Biochemist: How does an antibody grip helices where hydrophobic side chains lie among acidic ones that are costly to bury? That is the problem posed by this bacterial HicB-like antitoxin domain protein.

The target is MEIDFTTQIWKEGKMYVSYAKELDVSSCGKTIKEAKKNLIEAVECFLETAEEMGTLDQILEEAGFMKKRNVWKSPQVISMEKTRIAIPG

The starting antibody Fv, numbered sequentially along each chain, is VH: EVQLVESGAEVVKPGASVKMSCKASGYTFTSYNMHWIKQTPGQGLEWIGAIHPRTGFTSYTQKFKVKATLTSDKSSSTAYMQLSSLTSEDSAVYFCARFFKGADEFGLYWGQGTSVTVSS VL: DIVMTQSPASLTVSLGQRATISCRASKSLIGKSEKQIHWYQQRPGQPPKLLIYLVSKLASGVPARFNGSGSGTDFTLNIHPVEEEDAATYYCQHNTGLLLTFGSGTKLEIK

Structure prediction before any mutation:
Amino acid sequence: MEIDFTTQIWKEGKMYVSYAKELDVSSCGKTIKEAKKNLIEAVECFLETAEEMGTLDQILEEAGFMKKRNVWKSPQVISMEKTRIAIPG
Amino acid sequence: EVQLVESGAEVVKPGASVKMSCKASGYTFTSYNMHWIKQTPGQGLEWIGAIHPRTGFTSYTQKFKVKATLTSDKSSSTAYMQLSSLTSEDSAVYFCARFFKGADEFGLYWGQGTSVTVSS
Amino acid sequence: DIVMTQSPASLTVSLGQRATISCRASKSLIGKSEKQIHWYQQRPGQPPKLLIYLVSKLASGVPARFNGSGSGTDFTLNIHPVEEEDAATYYCQHNTGLLLTFGSGTKLEIK
Repeated sequence: MEIDFTTQIWKEGKMYVSYAKELDVSSCGKTIKEAKKNLIEAVECFLETAEEMGTLDQILEEAGFMKKRNVWKSPQVISMEKTRIAIPG
Repeated sequence: EVQLVESGAEVVKPGASVKMSCKASGYTFTSYNMHWIKQTPGQGLEWIGAIHPRTGFTSYTQKFKVKATLTSDKSSSTAYMQLSSLTSEDSAVYFCARFFKGADEFGLYWGQGTSVTVSS
Repeated sequence: DIVMTQSPASLTVSLGQRATISCRASKSLIGKSEKQIHWYQQRPGQPPKLLIYLVSKLASGVPARFNGSGSGTDFTLNIHPVEEEDAATYYCQHNTGLLLTFGSGTKLEIK
């Protein structure tokens, strides 16, 4: 069974933070590569635990995934943008 | 046969810490979370949290985030729970437990429990 | 978080009669979450033992006189006919996400 998810990475101080958006799971590393690797491990553990507890389907459905036989598809991402506005006042 | 064998009863003073153990056998220790549950007469069963031995990943109920620390040792197939800053409210029986998913059943299988008495 | 409330806290039932134990969720359980209700039996001096899983399925070796049912916020464990060996405390338990919650427990006594 396969699943996809959106990965976001940004820098905080000397560390890179990685985030699996649809699953609300994060990790970090000293390099981008390490942050990605650690995130994948964290997501795998998260999914294994949810399966073990019988709540995997619940979690994925609540996160907007759609089950199609043996494949969980993440919500469609239409756009990602940086938007700038002035703080009122 | 799956077995979870917990460490023996503890009598400790307020303010101290205690560390208890849960030795697992009969399954691949690193493939399943170990859960910890507190039992008191007034509050029944309360889930404390869980640790995944392969990764060290822990999760805790908010109430126990500061009180409890879960660790494990893969080489001995043993999970540990340490309770800190003990008060009389921490006097309880503490269980380790593991989820099993088989052909005919799904649920927790429990150790025998560790009794902790906090006495002034 | 979901709180599971059991009633009654204690129950005394004559041998051969029906015992009914209720478990109420603080929020309506929907979809697959509704199926994550489990029941445990704890005899004095023993750890809890799985009795019923996924609302209504009997664990291995559990006699047919135990019956689980329910949906939404209201879940029920029935024991009929009650036998001497059923004297125990019963707990409902719910899984949500990676969290476990237990009911407050119901002590069953046989007279």

Structural biologist: Every structure and binding outcome here is computed, not measured. I call antibody residues heavy or light; all others are the target's.

Biochemist: Does L to I at light position 98, in CDR-L3, improve binding?

Structural biologist: Yes, an improvement is predicted, and we keep it. Isoleucine still packs against target F46, T49 and A50 but leaves M53, while light K32 loses its salt bridge to D57. The branched shape may suit this hydrophobic patch, though the contacts don't explain the gain.

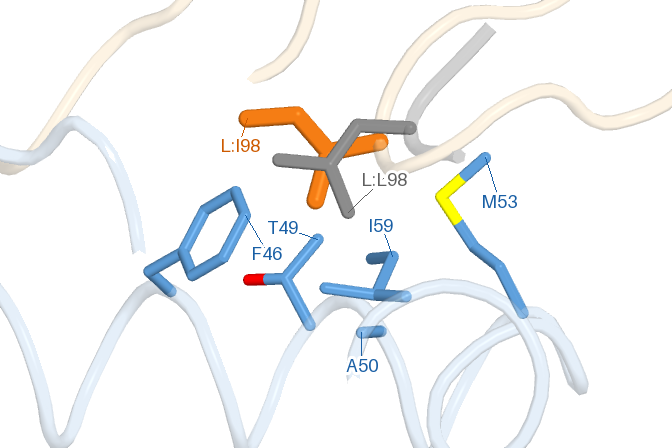
L to I at light 98 beside target F46, T49, A50 and M53, with the old side chain gray, the new orange and the target blue. These views use one predicted model apiece and draw its polar contacts as dashes; the discussion ignores those that don't recur across predictions.

Biochemist: With G to L at light position 97, next door, would binding suffer?

Structural biologist: Yes, severely, by prediction. Glycine's backbone hydrogen-bonds to target T55; with leucine, no reliable complex emerges, so the cause is unclear.

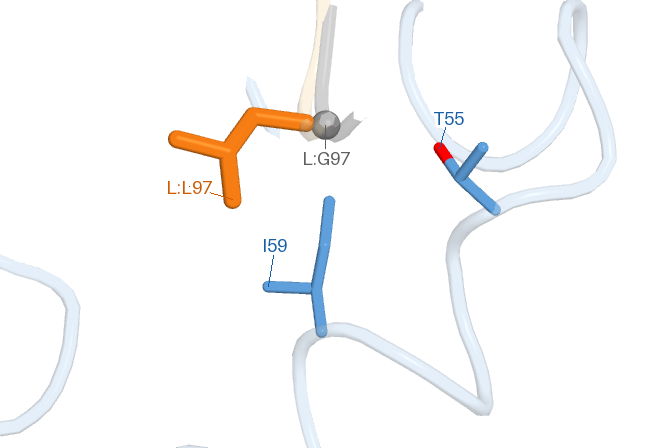
G to L at light 97, near target T55 and I59.

Biochemist: Would I regret ordering Y to E at heavy 32, F to Y at heavy 57, K to V at light 32 and L to F at light 100 together?

Structural biologist: Probably; predicted binding is far worse. The original heavy residues touch target E52, A42 and C45, and light L100 touches M53. Glutamate might repel E52, but without a trustworthy pose I can't blame one mutation.

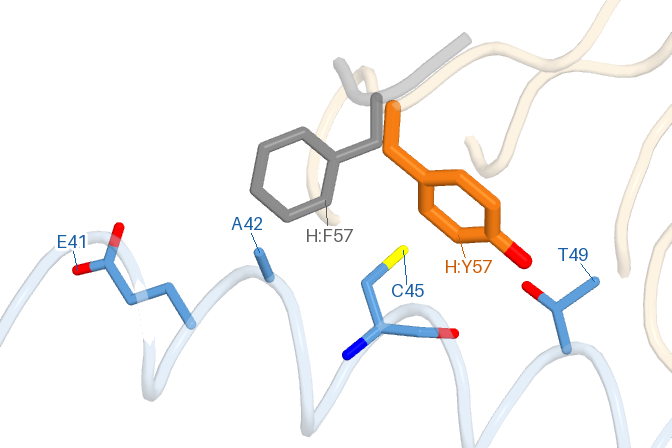
F to Y at heavy 57, overlaid on the earlier pose near target A42 and C45.

Biochemist: Might Q to S at light position 36, in CDR-L1, bind more poorly?

Structural biologist: Yes, poorer binding is expected. Glutamine packs against target G54 and hydrogen-bonds to its backbone. Serine only grazes it, probably lacking the reach, and several heavy-chain contacts slip too.

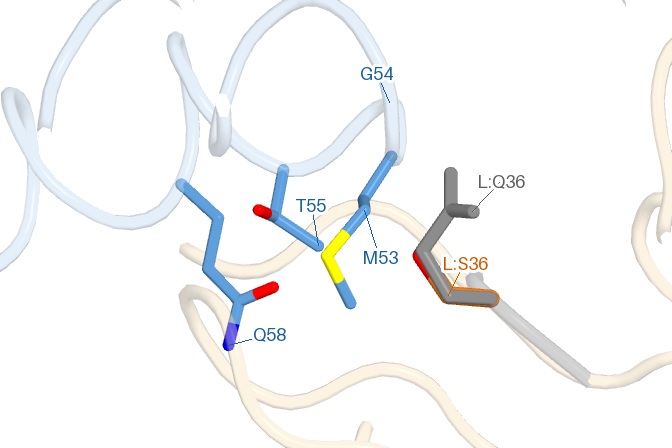
Q to S at light 36, near target G54 and T55.

Biochemist: Is it an improvement to combine H to Y at heavy 52, T to F at heavy 55, F to R at heavy 57 and L to N at light 100?

Structural biologist: No, a large predicted regression. The original CDR-H2 residues all rest against target C45, and light L100 against M53. Crowding or added polarity could disturb that packing, but the variant has no dependable pose.

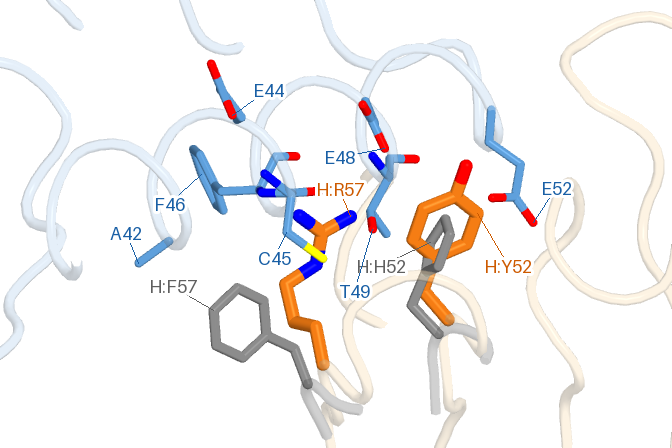
F to R at heavy 57 and H to Y at heavy 52, overlaid on the earlier pose around target C45 and E48.

Biochemist: Would F to V at heavy position 106, in CDR-H3, hurt binding?

Structural biologist: Yes, modelled binding suffers. Phenylalanine lies against target M53, whereas the shorter valine holds no lasting contact and offers nothing in exchange.

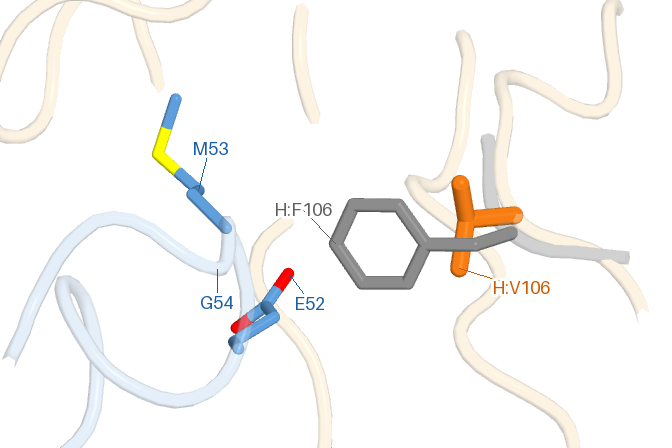
F to V at heavy 106, near target E52, M53 and G54.

Biochemist: Would I regret F to R at heavy position 57 alone?

Structural biologist: Probably; predicted binding falls sharply, with no credible pose. Phenylalanine covers target A42 and C45, a nonpolar spot that may reject a long, charged side chain despite the surrounding acids.

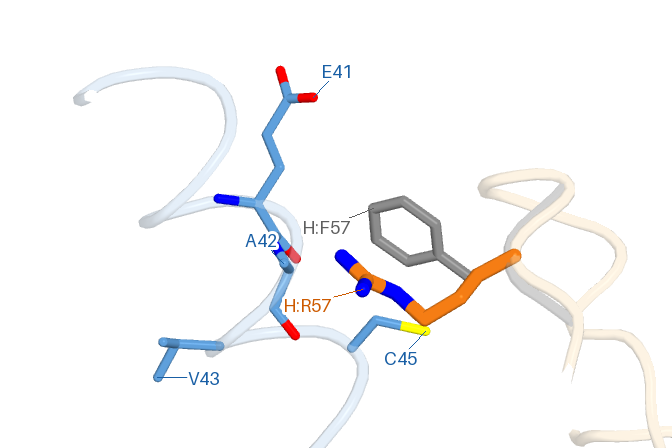
F to R at heavy 57, overlaid on the earlier pose near target E41, A42 and C45.

Biochemist: Should I expect poorer binding from I to K at light position 98?

Structural biologist: Yes, far poorer binding is predicted, and the pose is uncertain. Replacing isoleucine against target F46, T49 and A50 would presumably bury a charge without a partner.

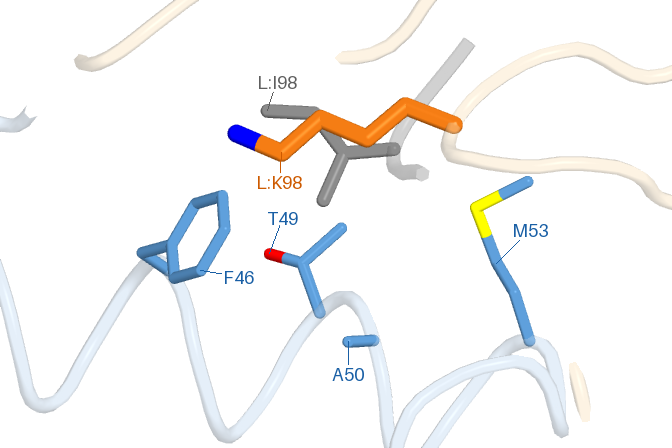
I to K at light 98, beside target F46, T49, A50 and M53.

Biochemist: Does F to E at heavy position 106 improve things?

Structural biologist: No; predicted binding is about level, so phenylalanine stays. Like valine, glutamate loses target M53. Here, however, heavy H35 and H52 gain hydrogen bonds to E52 and E48, and heavy R54 pairs with E44, which may compensate.

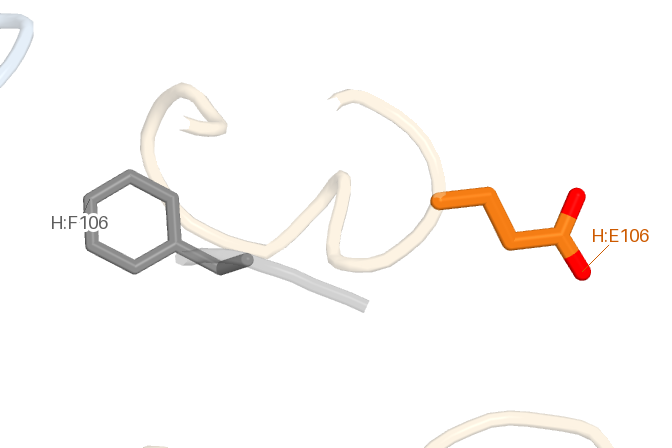
F to E at heavy 106, with the old binder overlaid on the new pose and no target residue close enough to draw.

Biochemist: Would binding suffer with N to Q at heavy 33, H to T at heavy 52, F to Q at heavy 106 and Q to N at light 36?

Structural biologist: Yes, greatly, in the prediction. Heavy N33 hydrogen-bonds to target T49 and E52, and the other originals touch C45, M53 and G54. Such bonds depend on side-chain length, but no convincing pose remains to separate the effects.

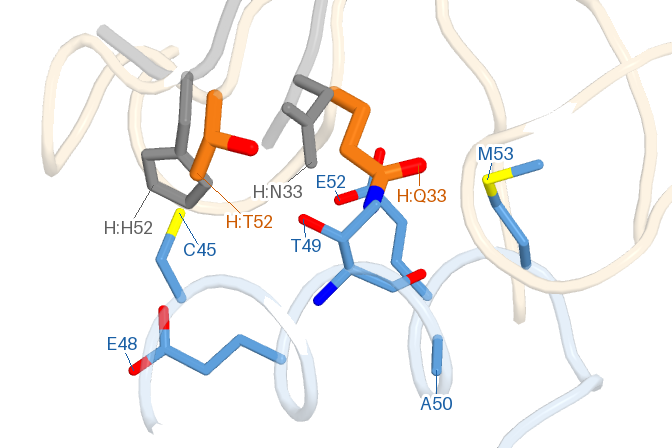
N to Q at heavy 33 and H to T at heavy 52, overlaid on the earlier pose near target C45, T49 and E52.

Biochemist: Would I regret F to M at heavy 57 with Q to I at light 36, G to D at light 97 and I to L at light 98?

Structural biologist: Probably; computed binding gets worse. Methionine loses target A42, and isoleucine loses the hydrogen bond to G54. Leucine adds M53 and I59; aspartate also reaches I59 but sits near the like-charged E62. Repulsion may contribute, though nothing isolates it.

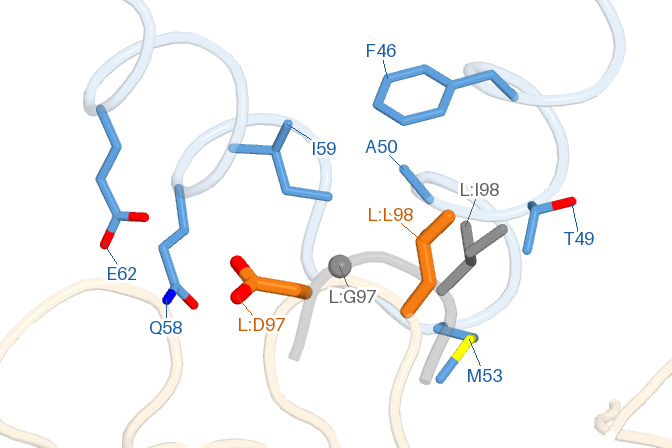
I to L at light 98 and G to D at light 97, near target F46, M53, I59 and E62.

Biochemist: Might N to S at heavy position 33, in CDR-H1, bind more poorly?

Structural biologist: No; it is predicted to bind better and becomes the best design so far. Serine gives up asparagine's side-chain bond to target E52, keeps the backbone one, and both hydrogen-bonds to and packs against T49. Its smaller size may let CDR-H2 settle, since heavy H52 now bonds to E48 and heavy R54 pairs with E44.

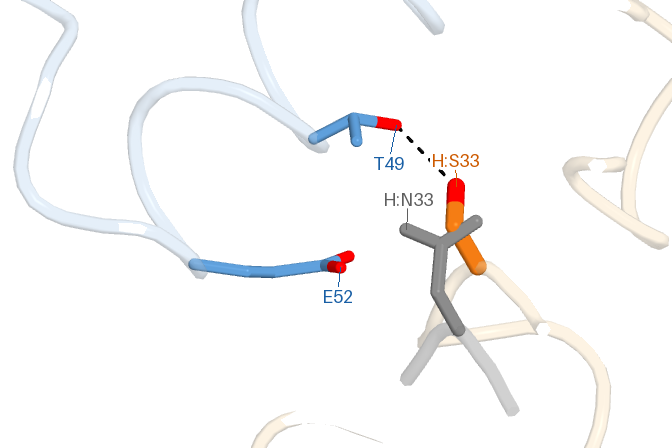
N to S at heavy 33, beside target T49 and E52.

Biochemist: Do T to I at heavy 55, F to L at heavy 57, G to F at light 97 and L to F at light 100 improve on that?

Structural biologist: No, a large regression is predicted, without a reliable pose. The heavy originals flank target C45; the light ones meet T55 and M53. The added hydrophobic bulk may not fit, but the culprit is unresolved.

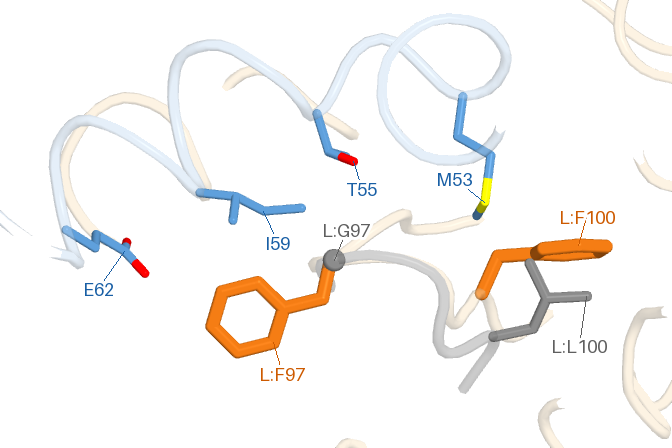
G to F at light 97 and L to F at light 100, near target M53, T55 and I59.

Biochemist: Would S to R at heavy position 33 cost binding?

Structural biologist: Yes, heavily; the prediction yields no believable complex. Arginine could in principle pair with target E52, but serine's snug place against T49 probably leaves too little room.

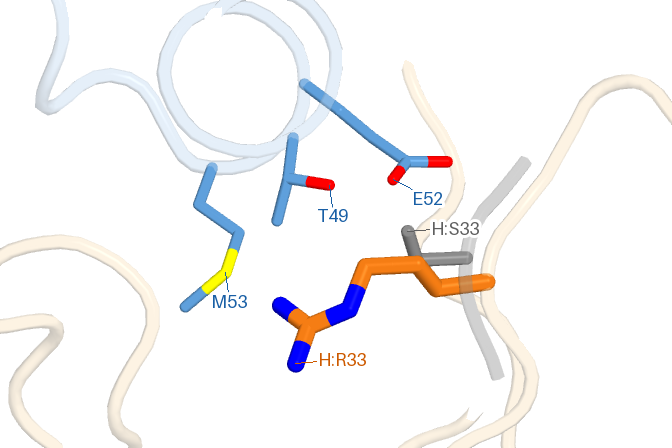
S to R at heavy 33, near target T49, E52 and M53.

Biochemist: Would I regret G to L at light position 97, now with heavy S33 present?

Structural biologist: Probably; predicted binding is worse, though this time there is a pose. Leucine keeps the backbone bond to target T55, adds one to Q58 and packs against Q58 and I59. Heavy F57 loses A42 and light Q36 loses T55, but the contacts don't clearly explain the decline.

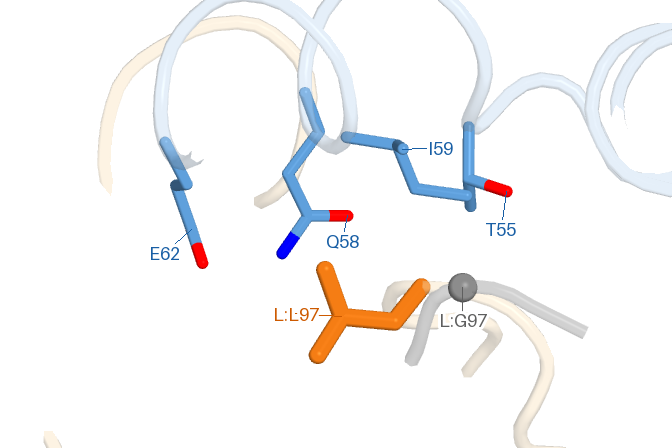
G to L at light 97, beside target T55, Q58, I59 and E62.

Biochemist: Might T to A at heavy 55, F to N at heavy 57, F to W at heavy 106 and G to Q at light 97 bind more poorly?

Structural biologist: No; better binding is expected, and all four carry forward. Alanine adds target A42 to threonine's E41 and C45, while asparagine only brushes the patch phenylalanine covered. Tryptophan trades M53 for E52 and G54, hydrogen-bonding to the E52 backbone. Glutamine bonds to T55 and Q58 through its backbone, packs against I59 and hydrogen-bonds to E62, which leucine's side chain cannot do. The credit belongs to the set.

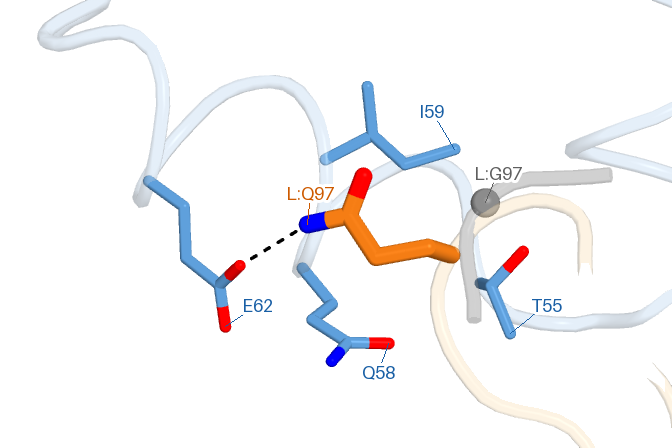
G to Q at light 97, beside target T55, Q58, I59 and E62.

Biochemist: Is H to V at heavy position 35, in CDR-H1, an improvement?

Structural biologist: No, a large predicted regression. Histidine packs against target M53; valine falls short, and heavy W106 loses its packing on E52. The ring may support neighboring side chains too.

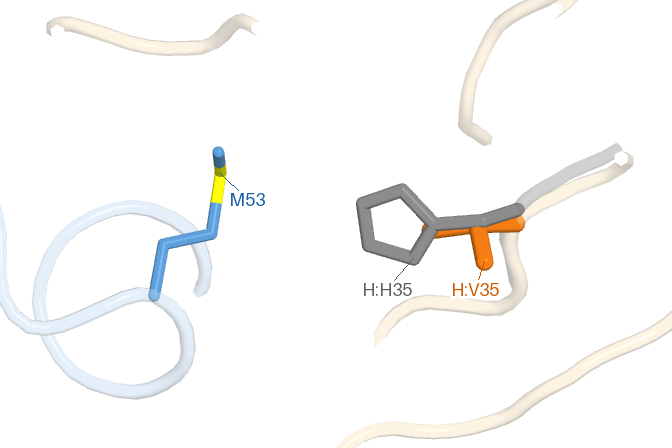
H to V at heavy 35, near target M53.

Biochemist: Would binding suffer with Y to K at heavy 32, S to Q at heavy 33, A to N at heavy 55 and Q to Y at light 97?

Structural biologist: Yes, predicted binding drops. Lysine gains a salt bridge to target E52, and tyrosine retains I59 and E62 but loses the Q58 bond. Glutamine loses serine's hydrogen bonds to T49 and E52, and asparagine leaves A42 and C45. Together the losses seem to outweigh the new charge pair.

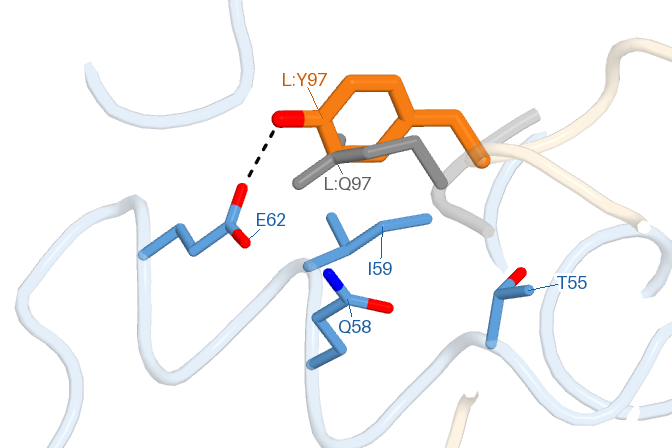
Q to Y at light 97, beside target T55, Q58, I59 and E62.

Biochemist: Which design is best overall?

Structural biologist: The one with heavy S33, A55, N57 and W106 and light Q97 and I98. It is predicted to bind far better than the start, with a confidently modelled interface.

Its sequence is VH: EVQLVESGAEVVKPGASVKMSCKASGYTFTSYSMHWIKQTPGQGLEWIGAIHPRAGNTSYTQKFKVKATLTSDKSSSTAYMQLSSLTSEDSAVYFCARFFKGADEWGLYWGQGTSVTVSS VL: DIVMTQSPASLTVSLGQRATISCRASKSLIGKSEKQIHWYQQRPGQPPKLLIYLVSKLASGVPARFNGSGSGTDFTLNIHPVEEEDAATYYCQHNTQILLTFGSGTKLEIK

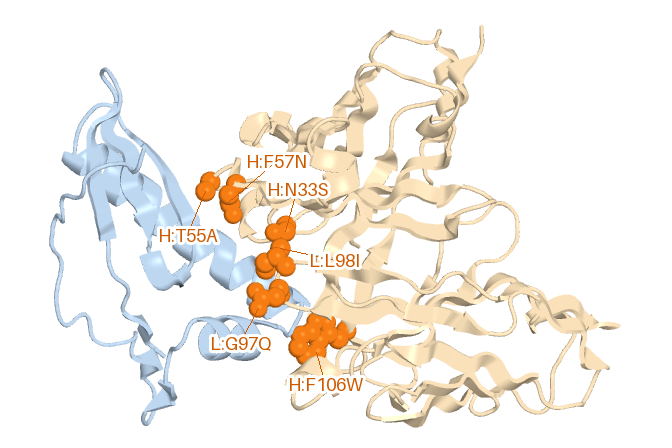
The final complex, with the target pale blue, the binder pale orange and side chains that differ from the start as orange spheres.

Biochemist: What does this target want from a binder?

Structural biologist: The predictions favor a hydrophobic center: isoleucine at light 98 against target F46, T49 and A50, with heavy H35, heavy F99 and light L100 around M53. They favor small serine at heavy 33 beside T49, and glutamine over serine at light 36 beside G54. Around that center, heavy R54 and K101 and light K32 pair with target E48, E51 and D57. Heavy A55, N57 and W106 and light Q97 are supported only as a group.

They disfavor arginine at heavy 33 or 57, lysine at light 98, valine at heavy 35 or 106, and leucine at light 97. Even on this acidic target, positive charge appears useful only where it has room and an acid to meet.